The target is a FAS1-like dehydratase domain-containing protein from a Chloroflexota bacterium, and the sequence shown may be only one domain of it.

Target sequence: MPDSIVTADMQAMIGREVDEGLSEVTTTGCRLFARAVGHTDPIFYDDAAARGRGYRGIVAPPGYLGTSVDHPERPSSGTIPTPITESHIPYRRILDAGSSYEYLQPVVAGDVIASRSQITRYEERIGSIGPMLITYHQTSYTRQDGTLVARMFGHVIHY

The binding site draws on several parts of the fold. Strands supply E24, the run from R92 to A97, I157 and Y159. Helices supply T28, G29, L32, F33, Y64 and T67. Loops add T26, the stretch from S68 to E73, and S128 to G130. A binder therefore meets greasy patches, a pair of arginines and a few acidic residues.

The binder is a minibinder of 85 residues.

Starting design: HKTKEEIEAAIDKLEANFYAKMSKLEKKMKANKKIHRKAYKALKSGEISDEEYEAKHDQIVVKHFKINAQMQALQNKLNSEVAAL

Here is the predicted structure of the unmutated complex.
């Protein structure tokens, strides 16, 4: 009875993982990112300092995974999983509305990170300029030994 | 105060500027990724040494983070401007 624009095909996409490829974690990248966001801890800059604190190498700072360089063996597709390109959807605009991270294990320079993304839910709302659709998604990050190291949770707004 | 039509027109203008600038950054990022793949292929084939690859790779990484920072700033600007409407 609802006049929902979320179709059965869109619902079927929920939970389907998409391989986003491999990324590399680099010393130069960690240092540049750490400097840009203002981290001062030596573990983000100095290998000996990081190893002296028990890490496997220079630590990738929080937020680094969202800015990683593609590994050339399996580069990213570059596409956020969103089925909203369906022709029946009347919304013509899209806004990337943010993300948050759950960090589970350290990531260090030299790690190769595999990413897998999925749509987790849809939400329909009425905003100030009319109806909108919110698509929630997540990305799981695993390092080369198969360990889950982080998750990202994000959403986009169609309106 | 503002009509729906005025808000939509303002958003259209903000989005047009955003997409024009983002398109240029996306082209630069695509070019940088192509250089990376070429350098990696040359390393694997033995055409260049590990040392030569590392020098090229460091430059590729620096450029990547510069472009990515510009993209992020542009997205943040759009989000803030739309929210203010």
């Amino acid at each position: 009875m609802p006049d929902s624009i979320v179709t059965a095909d869109m619902q079927a996409m929920i939970g389907r993982e998409v391989d986003e490829g491999l990324s590399e974690v680099t010393t130069t990248g960690c240092r540049l990112f750490a400097r840009a966001v203002g981290h001062t801890d030596p573990i983000f800059y100095d290998d000996a300092a990081a190893r002296g604190r028990g890490y496997r190498g220079i630590v990738a700072p929080p937020g680094y995974l969202g800015t990683s360089v593609d590994h050339p063996e399996r580069p990213s597709s570059g596409t956020i999983p969103t089925p909203i390109t369906e022709s029946h959807i009347p919304y013509r605009r899209i806004l990337d509305a943010g993300s948050s991270y759950e960090y589970l294990q350290p990531v260090v320079a030299g790690d190769v990170i595999a990413s897998r993304s999925q749509i987790t839910r849809y939400e329909e709302r009425i905003g100030s300029i009319g109806p909108m659709l919110i698509t929630y998604h997540q990305t799981s990050y695993t390092r080369q030994d198969g360990t889950l190291v982080a998750r990202m949770f994000g959403h986009v707004i169609h309106y | 105060h503002k009509t729906k039509e005025e808000i939509e027109a303002a958003i259209d203008k903000l989005e047009a500027n955003f997409y024009a600038k983002m398109s240029k950054l996306e082209k630069k990022m695509k070019a940088n990724k192509k250089i990376h793949r070429k350098a990696y292929k040359a390393l694997k084939s033995g055409e260049i040494s590990d040392e030569e690859y590392e020098a090229k790779h460091d430059q590729i990484v620096v450029k990547h983070f510069k472009i990515n920072a510009q993209m992020q700033a542009l997205q943040n600007k759009l989000n803030s401007e739309v929210a203010a409407l």

Two of its helices touch the target. On helix 1, I7 and I11 lie near the target's I129, D12 and E15 pair with its arginines, and Y40 rests against H71, P72 and E73. On helix 2, F65 sits among G29, F33, Y64 and T67, while L78 and N79 reach L95 and D96.

Each candidate below mutates the incumbent, the best design so far, and replaces it only if it ranks better. Structures and outcomes alike are computed, not measured, and could be wrong.

## Candidate 1: Y40D, K44R, N79F

Together, Y to D at position 40, K to R at 44 and N to F at 79 seem to diminish affinity, and the predicted drop is large. The incumbent stays. Its Y40 lies against the target's H71, P72 and E73 and hydrogen-bonds to E73, while N79 touches L95 and hydrogen-bonds to the backbone of D96. K44 does little. The model finds no dependable placement for the mutant, so there are no new contacts to compare. One plausible factor is charge: D40 would put a negative group near the target's negative E73.

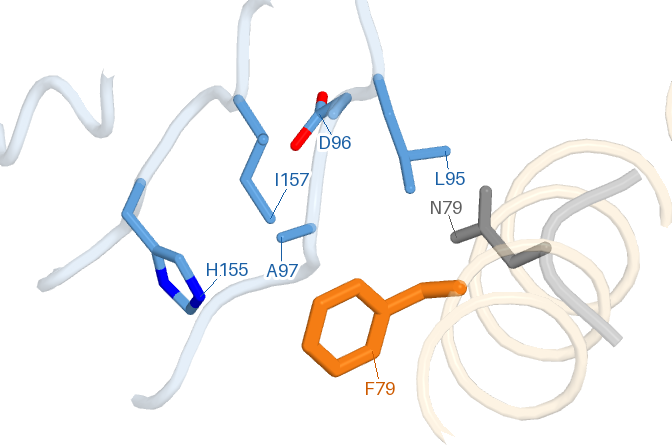
N79F near the target's L95, D96, A97, H155 and I157, with the old side chain in gray, the new one in orange and the target in blue. Here and below, any dashes link polar atoms that lie close in one sampled model; a bond that most other predictions lack is treated as absent in the text.

## Candidate 2: V62I

Shown here is this binder carrying V to I at position 62, on helix 2, which is predicted to match the incumbent in binding the target. The incumbent is kept. V62 rests on the target's L32, and I62 does the same. The two side chains are both greasy and differ little in size, which probably explains the small effect.

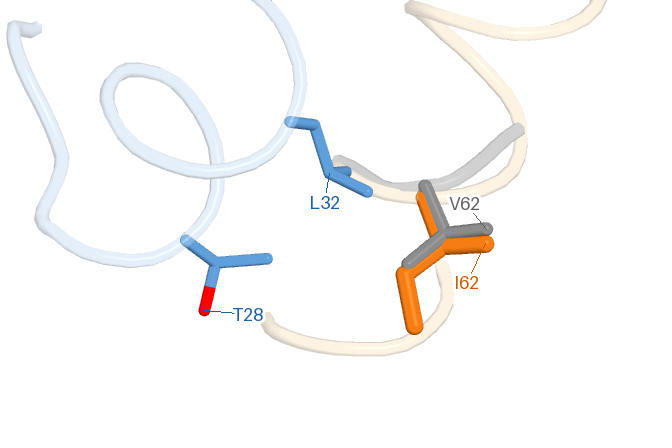
V62I beside the target's T28 and L32.

## Candidate 3: K44G, F65H, V82L

Under K to G at position 44, F to H at 65 and V to L at 82, the predicted affinity of this binder does not move appreciably, and the incumbent remains. G44 gives up only a faint touch on the target's E73. H65 keeps F65's contacts with G29, Y64 and T67 but loses F33. L82 now reaches L95, and V61 gains T26. Histidine is still aromatic, which may help it stand in for phenylalanine, though gains elsewhere could be masking a cost.

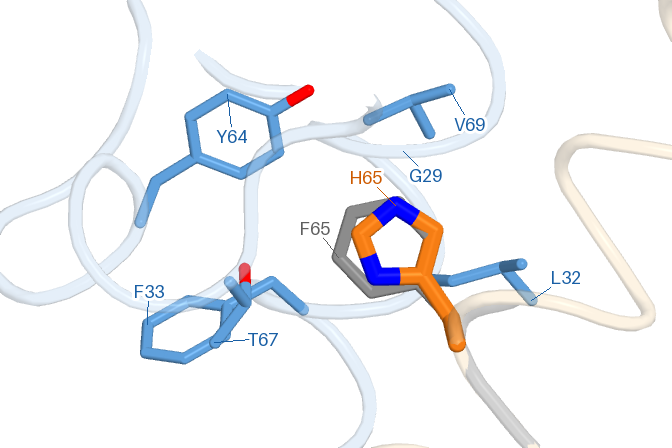
F65H among the target's G29, L32, F33, Y64, T67 and V69.

## Candidate 4: K4Q, E15N, A83F

With K to Q at position 4, E to N at 15 and A to F at 83, the mutations seem to enhance affinity, a plain predicted gain. This candidate becomes the incumbent. N15 loses E15's salt bridge with the target's R93 but still packs there and keeps the hydrogen bond to Y159. E8 now forms a salt bridge with R93 instead. Q4 grazes I129 and G130, where K4 had no steady contact. A83 also touched nothing, whereas F83 covers L95 and I157. That added greasy contact may contribute, but the three mutations are not separated.

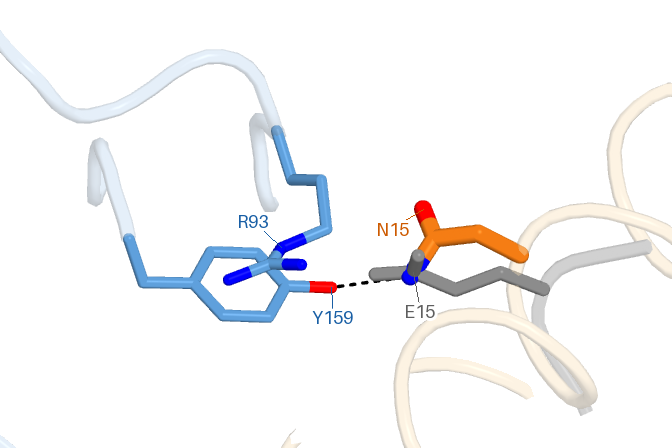
E15N facing the target's R93 and Y159.

## Candidate 5: I7Y, Y40V, F65D

Shown here is this binder carrying I to Y at position 7, Y to V at 40 and F to D at 65, which by prediction underperforms the incumbent by a wide margin. The incumbent holds. In it, I7 packs on the target's I129, Y40 on H71, P72 and E73, and F65 on L32 and F33. The mutant gets no trustworthy pose, so its own contacts can't be read. A charged aspartate is a likely misfit beside L32 and F33, but the blame can't be assigned to it alone.

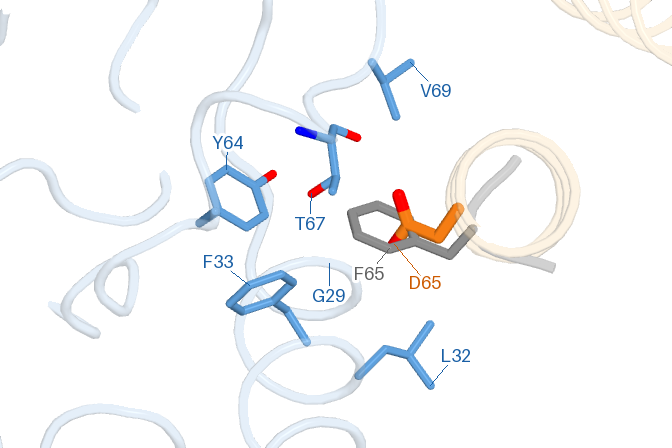
F65D laid onto the earlier design's pose, near the target's G29, L32, F33, Y64, T67 and V69.

## Candidate 6: E8S, Y40H, V82A

Under E to S at position 8, Y to H at 40 and V to A at 82, the predicted affinity of this binder moves downward, and the incumbent stays. S8 trades E8's salt bridge with the target's R93 for a hydrogen bond to R92. H40 keeps P72 and the hydrogen bond to E73 but drops H71. V82 had covered L95, I129 and Y159; A82 touches only R93, with its backbone hydrogen-bonding there too. I7 also leaves I129. The smaller alanine probably buries less greasy surface, one possible cost among several.

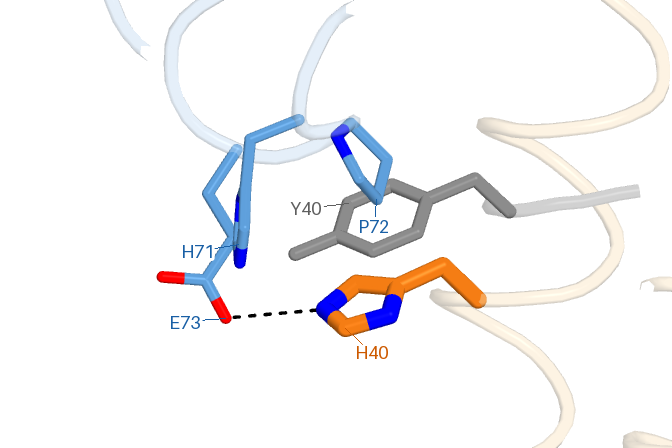
Y40H next to the target's H71, P72 and E73.

## Candidate 7: V62I

V to I at position 62 is tried again, now on the newer incumbent, and seems to leave affinity intact, as far as the model can tell. Nothing is carried forward. Both V62 and I62 only graze the target's T28 and L32. With so little contact at stake, an extra bit of greasy bulk has little to act on.

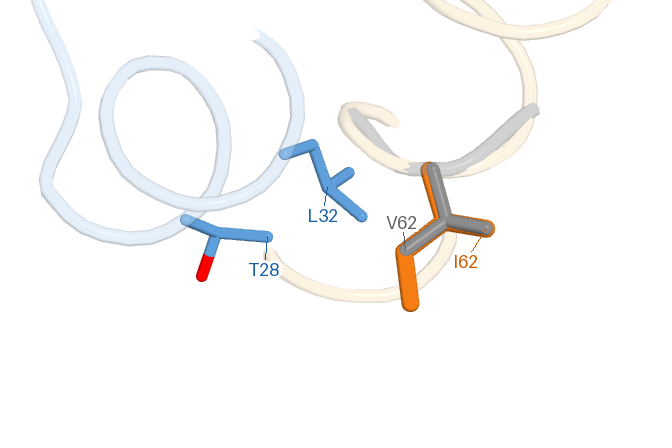
V62I on the newer incumbent, beside the target's T28 and L32.

## Candidate 8: Y40F, K44R, F83D

Shown here is this binder carrying Y to F at position 40, K to R at 44 and F to D at 83, which is predicted to underperform the incumbent. The incumbent stands. F40 still packs on the target's H71, P72 and E73 but loses the hydrogen bond to E73. R44 gains a salt bridge with that same E73. At the other end, D83 abandons L95 and I157. A charged group suits that greasy patch poorly, which may outweigh R44's gain.

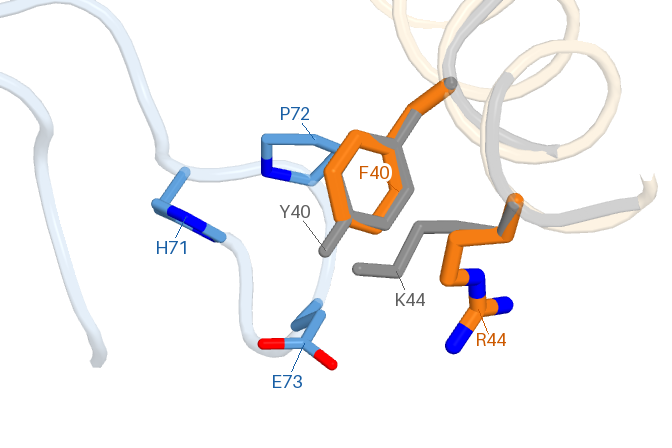
Y40F and K44R around the target's H71, P72 and E73.

## Candidate 9: E8D, R37T, F65Y

Under E to D at position 8, R to T at 37 and F to Y at 65, the affinity of this binder moves downward in the model, and the incumbent is retained. Y65 packs on the target's G29, L32, Y64 and T67 and hydrogen-bonds to Y64 and the backbone of T67, though it leaves F33. T37 grazes P72 just as R37 did. D8 merely brushes R93, where E8 made a salt bridge. Aspartate is the shorter acid, so lost reach may matter here.

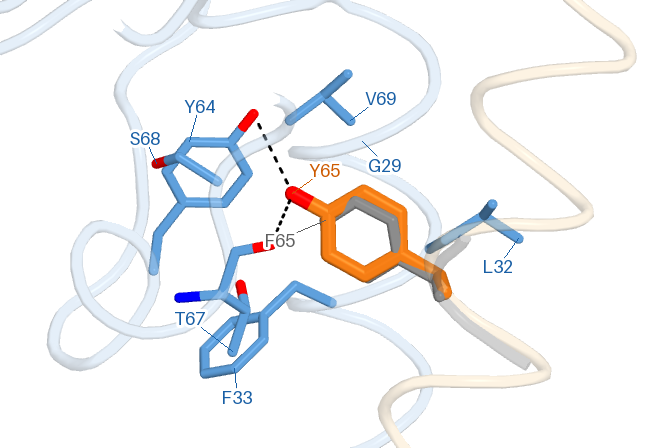
F65Y among the target's G29, L32, F33, Y64, T67, S68 and V69.

## Candidate 10: Q4R, N15H, I35T

Taken together, Q to R at position 4, N to H at 15 and I to T at 35 seem to leave affinity intact, at least by prediction. The incumbent continues. R4 hydrogen-bonds to the backbone of the target's I129. H15 packs on both R93 and Y159 and keeps the hydrogen bond to Y159. Position 35 has no steady contact before or after. Against these gains, I7 leaves I129, V82 leaves L95 and F83 leaves I157, so new polar contacts may simply be offsetting lost greasy ones.

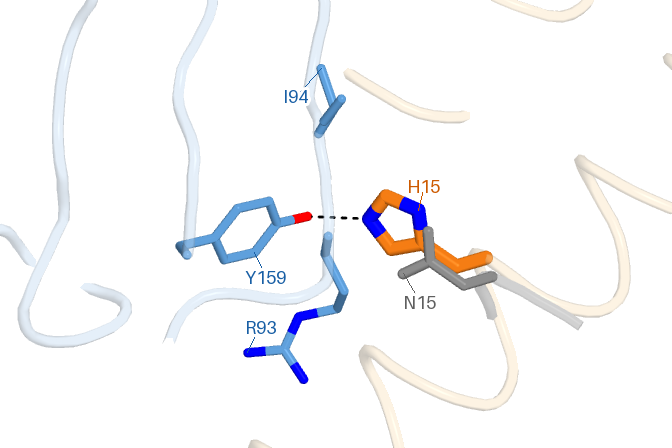
N15H near the target's R93, I94 and Y159.

## Candidate 11: V62E

Shown here is this binder carrying V to E at position 62, which is predicted to match the incumbent. No replacement follows. V62 only grazes the target's T28 and L32, while E62 packs on L32. Glutamate is charged and valine is greasy, so a neutral result suggests that this position asks little of its side chain.

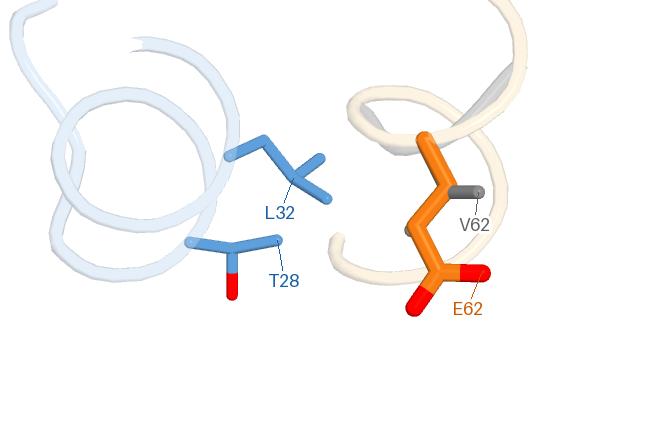
V62E beside the target's T28 and L32.

## Candidate 12: I11F, L78Y, N79M

Under I to F at position 11, L to Y at 78 and N to M at 79, the predicted affinity of this binder moves downward, and the incumbent survives. F11 keeps the target's Y159 but swaps R93 for I129. Y78 stays on L95 and adds a hydrogen bond to Y159. M79 packs on L95 but gives up the hydrogen bond to the backbone of D96, which Q75 picks up. Meanwhile, I7 leaves I129 and E8 loses its salt bridge with R93. The bulkier F11 may disturb its neighbors, but the contacts don't settle which mutation costs most.

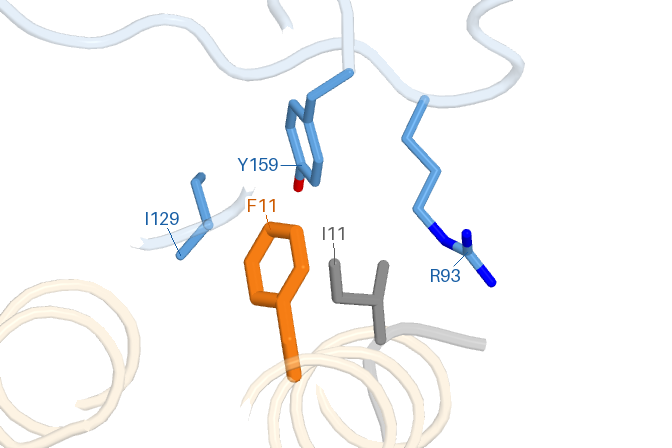
I11F with the target's R93, I129 and Y159.

## Candidate 13: N15E, R37E, F65N

N to E at position 15, R to E at 37 and F to N at 65 together seem to diminish affinity, with a large predicted loss. The incumbent remains. E15 regains a salt bridge with the target's R93 and keeps the hydrogen bond to Y159, but E8 loses its own salt bridge with R93. E37 only grazes P72 and P75. N65 holds L32 and gives up F33. Asparagine is smaller and more polar than phenylalanine, a likely handicap in this greasy pocket, though not an isolated one.

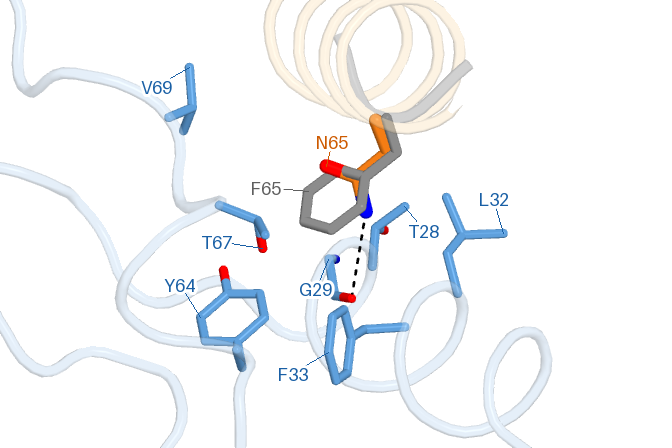
F65N among the target's T28, G29, L32, F33, Y64, T67 and V69.

## Candidate 14: K33L

Shown here is this binder carrying K to L at position 33, on helix 1, which by prediction matches the incumbent. The incumbent is unchanged. K33 forms a salt bridge with the target's D70; L33 cannot, and packs on P75 instead. R37 now packs on P72 and P75 and hydrogen-bonds to the backbone of P72, while Y40 loses its hydrogen bond to E73. The new contacts may compensate for the lost charge pair.

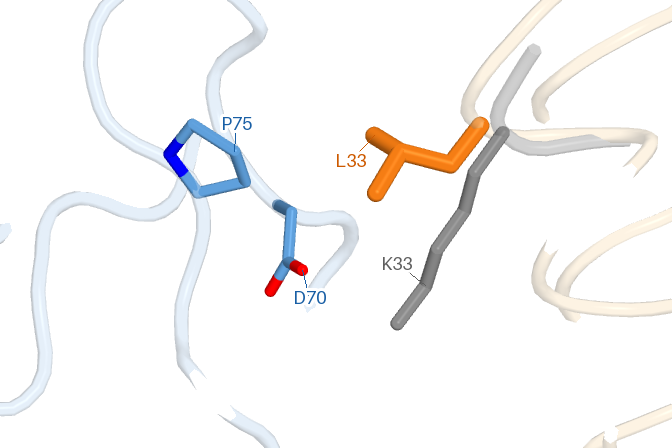
K33L near the target's D70 and P75.

## Candidate 15: N15W, V61Q, N79L

Under N to W at position 15, V to Q at 61 and N to L at 79, the affinity of this binder moves sharply downward in the prediction. The incumbent stays put. W15 still packs on the target's R93 but loses the hydrogen bond to Y159. Q61 leaves V69 and hydrogen-bonds to T26 and the backbone of G29. L79 packs on L95 but drops the hydrogen bond to the backbone of D96. H57 also loses its packing on E24 and T26. Leucine cannot replace N79's polar contact, which may be part of the cost.

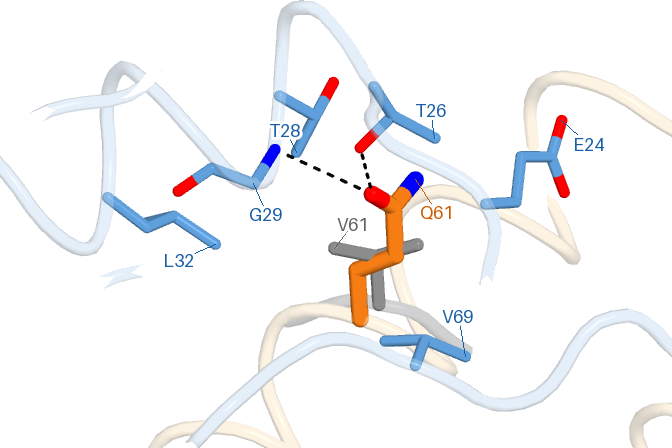
V61Q near the target's E24, T26, T28, G29, L32 and V69.

## Candidate 16: E8W, N15W, H36W

Three tryptophans, E to W at position 8, N to W at 15 and H to W at 36, seem to diminish affinity, and by a large predicted margin. The incumbent is kept. W8 packs on the target's P90 and forfeits E8's salt bridge with R93. W15 covers R93, I94 and Y159 and retains the hydrogen bond to Y159. W36 spreads from P72 to E24, V69, D70 and H71. Yet I11 leaves R93, and H57 stops packing on E24. So much added bulk may be hard to fit, even where it makes contacts.

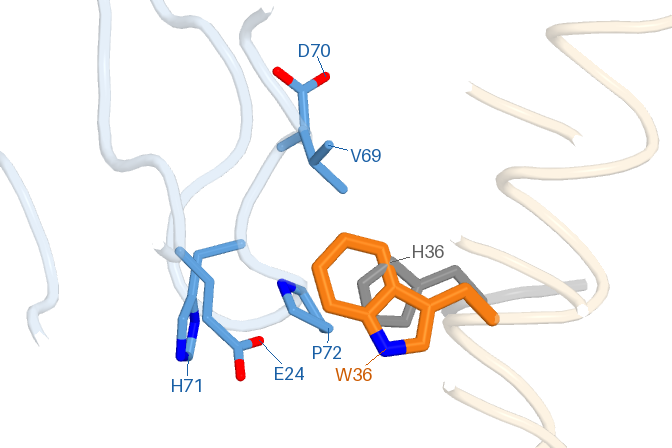
H36W against the target's E24, V69, D70, H71 and P72.

## Candidate 17: I11L

Shown here is this binder carrying I to L at position 11, on helix 1, which is predicted to outperform the incumbent. It takes over as the incumbent. L11 packs on the target's R93 and Y159, just as I11 did. Around it, E8 and D12 each add a salt bridge with R92, and N79 packs on L95, while V82 leaves L95. Since this mutation stands alone, the gain belongs to it, perhaps through those extra charge pairs, because its own contacts don't explain the result.

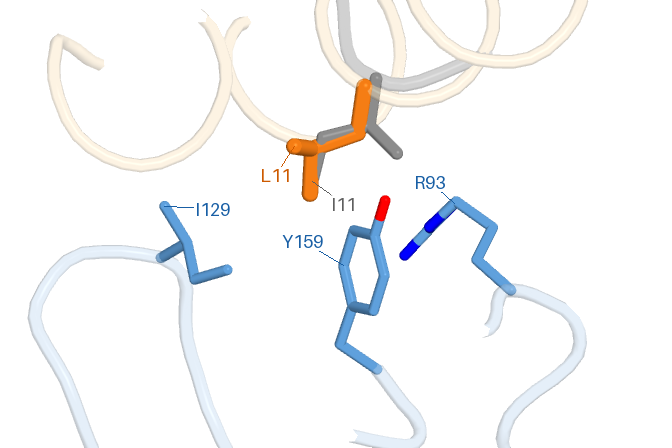
I11L with the target's R93, I129 and Y159.

## The final design

The last incumbent is the overall best. It carries K4Q, I11L, E15N and A83F, and is predicted to bind far better than the starting design.

Final design: HKTQEEIEAALDKLNANFYAKMSKLEKKMKANKKIHRKAYKALKSGEISDEEYEAKHDQIVVKHFKINAQMQALQNKLNSEVFAL

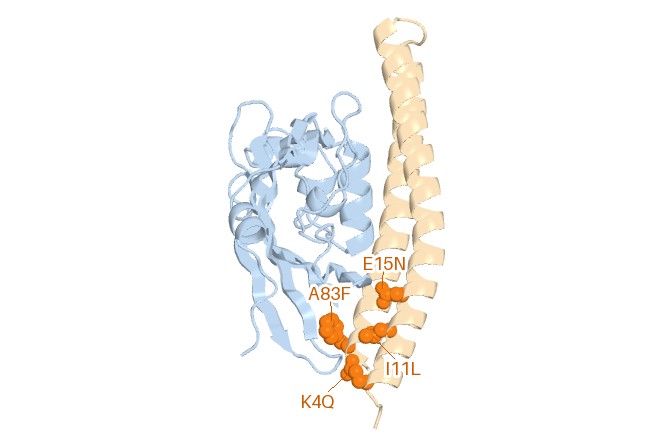
The whole final complex, with the target in pale blue, the binder in pale orange and the side chains that differ from the start as orange spheres.

## What this target wants from a binder

The predictions favor a greasy residue at position 11, against the target's R93 and Y159. Leucine beats isoleucine there on its own, while phenylalanine appears only in a weaker combination. Nearby, an acid at position 8 suits the two arginines: serine, aspartate and tryptophan all come with losses, though never alone. At position 15, asparagine is part of a gain and histidine of a neutral result, while both tryptophan combinations fall far behind.

At the far end of helix 1, Y40 combines packing on H71 and P72 with a hydrogen bond to E73. Every candidate that replaces it ranks worse, always with other mutations present.

On helix 2, position 65 favors a large aromatic near L32 and F33. Aspartate and asparagine accompany large losses and tyrosine a plain one, while histidine appears in a neutral combination. Position 83 favors phenylalanine over L95 and I157, and aspartate there comes with a loss. N79 is best left polar, since phenylalanine, methionine and leucine all appear in weaker candidates.

Some positions are forgiving. Position 62 accepts isoleucine or glutamate, and K33 can become leucine, each with little predicted change. What to avoid is charge in the greasy patches, and bulk added for its own sake: more contact does not always mean a better predicted binder.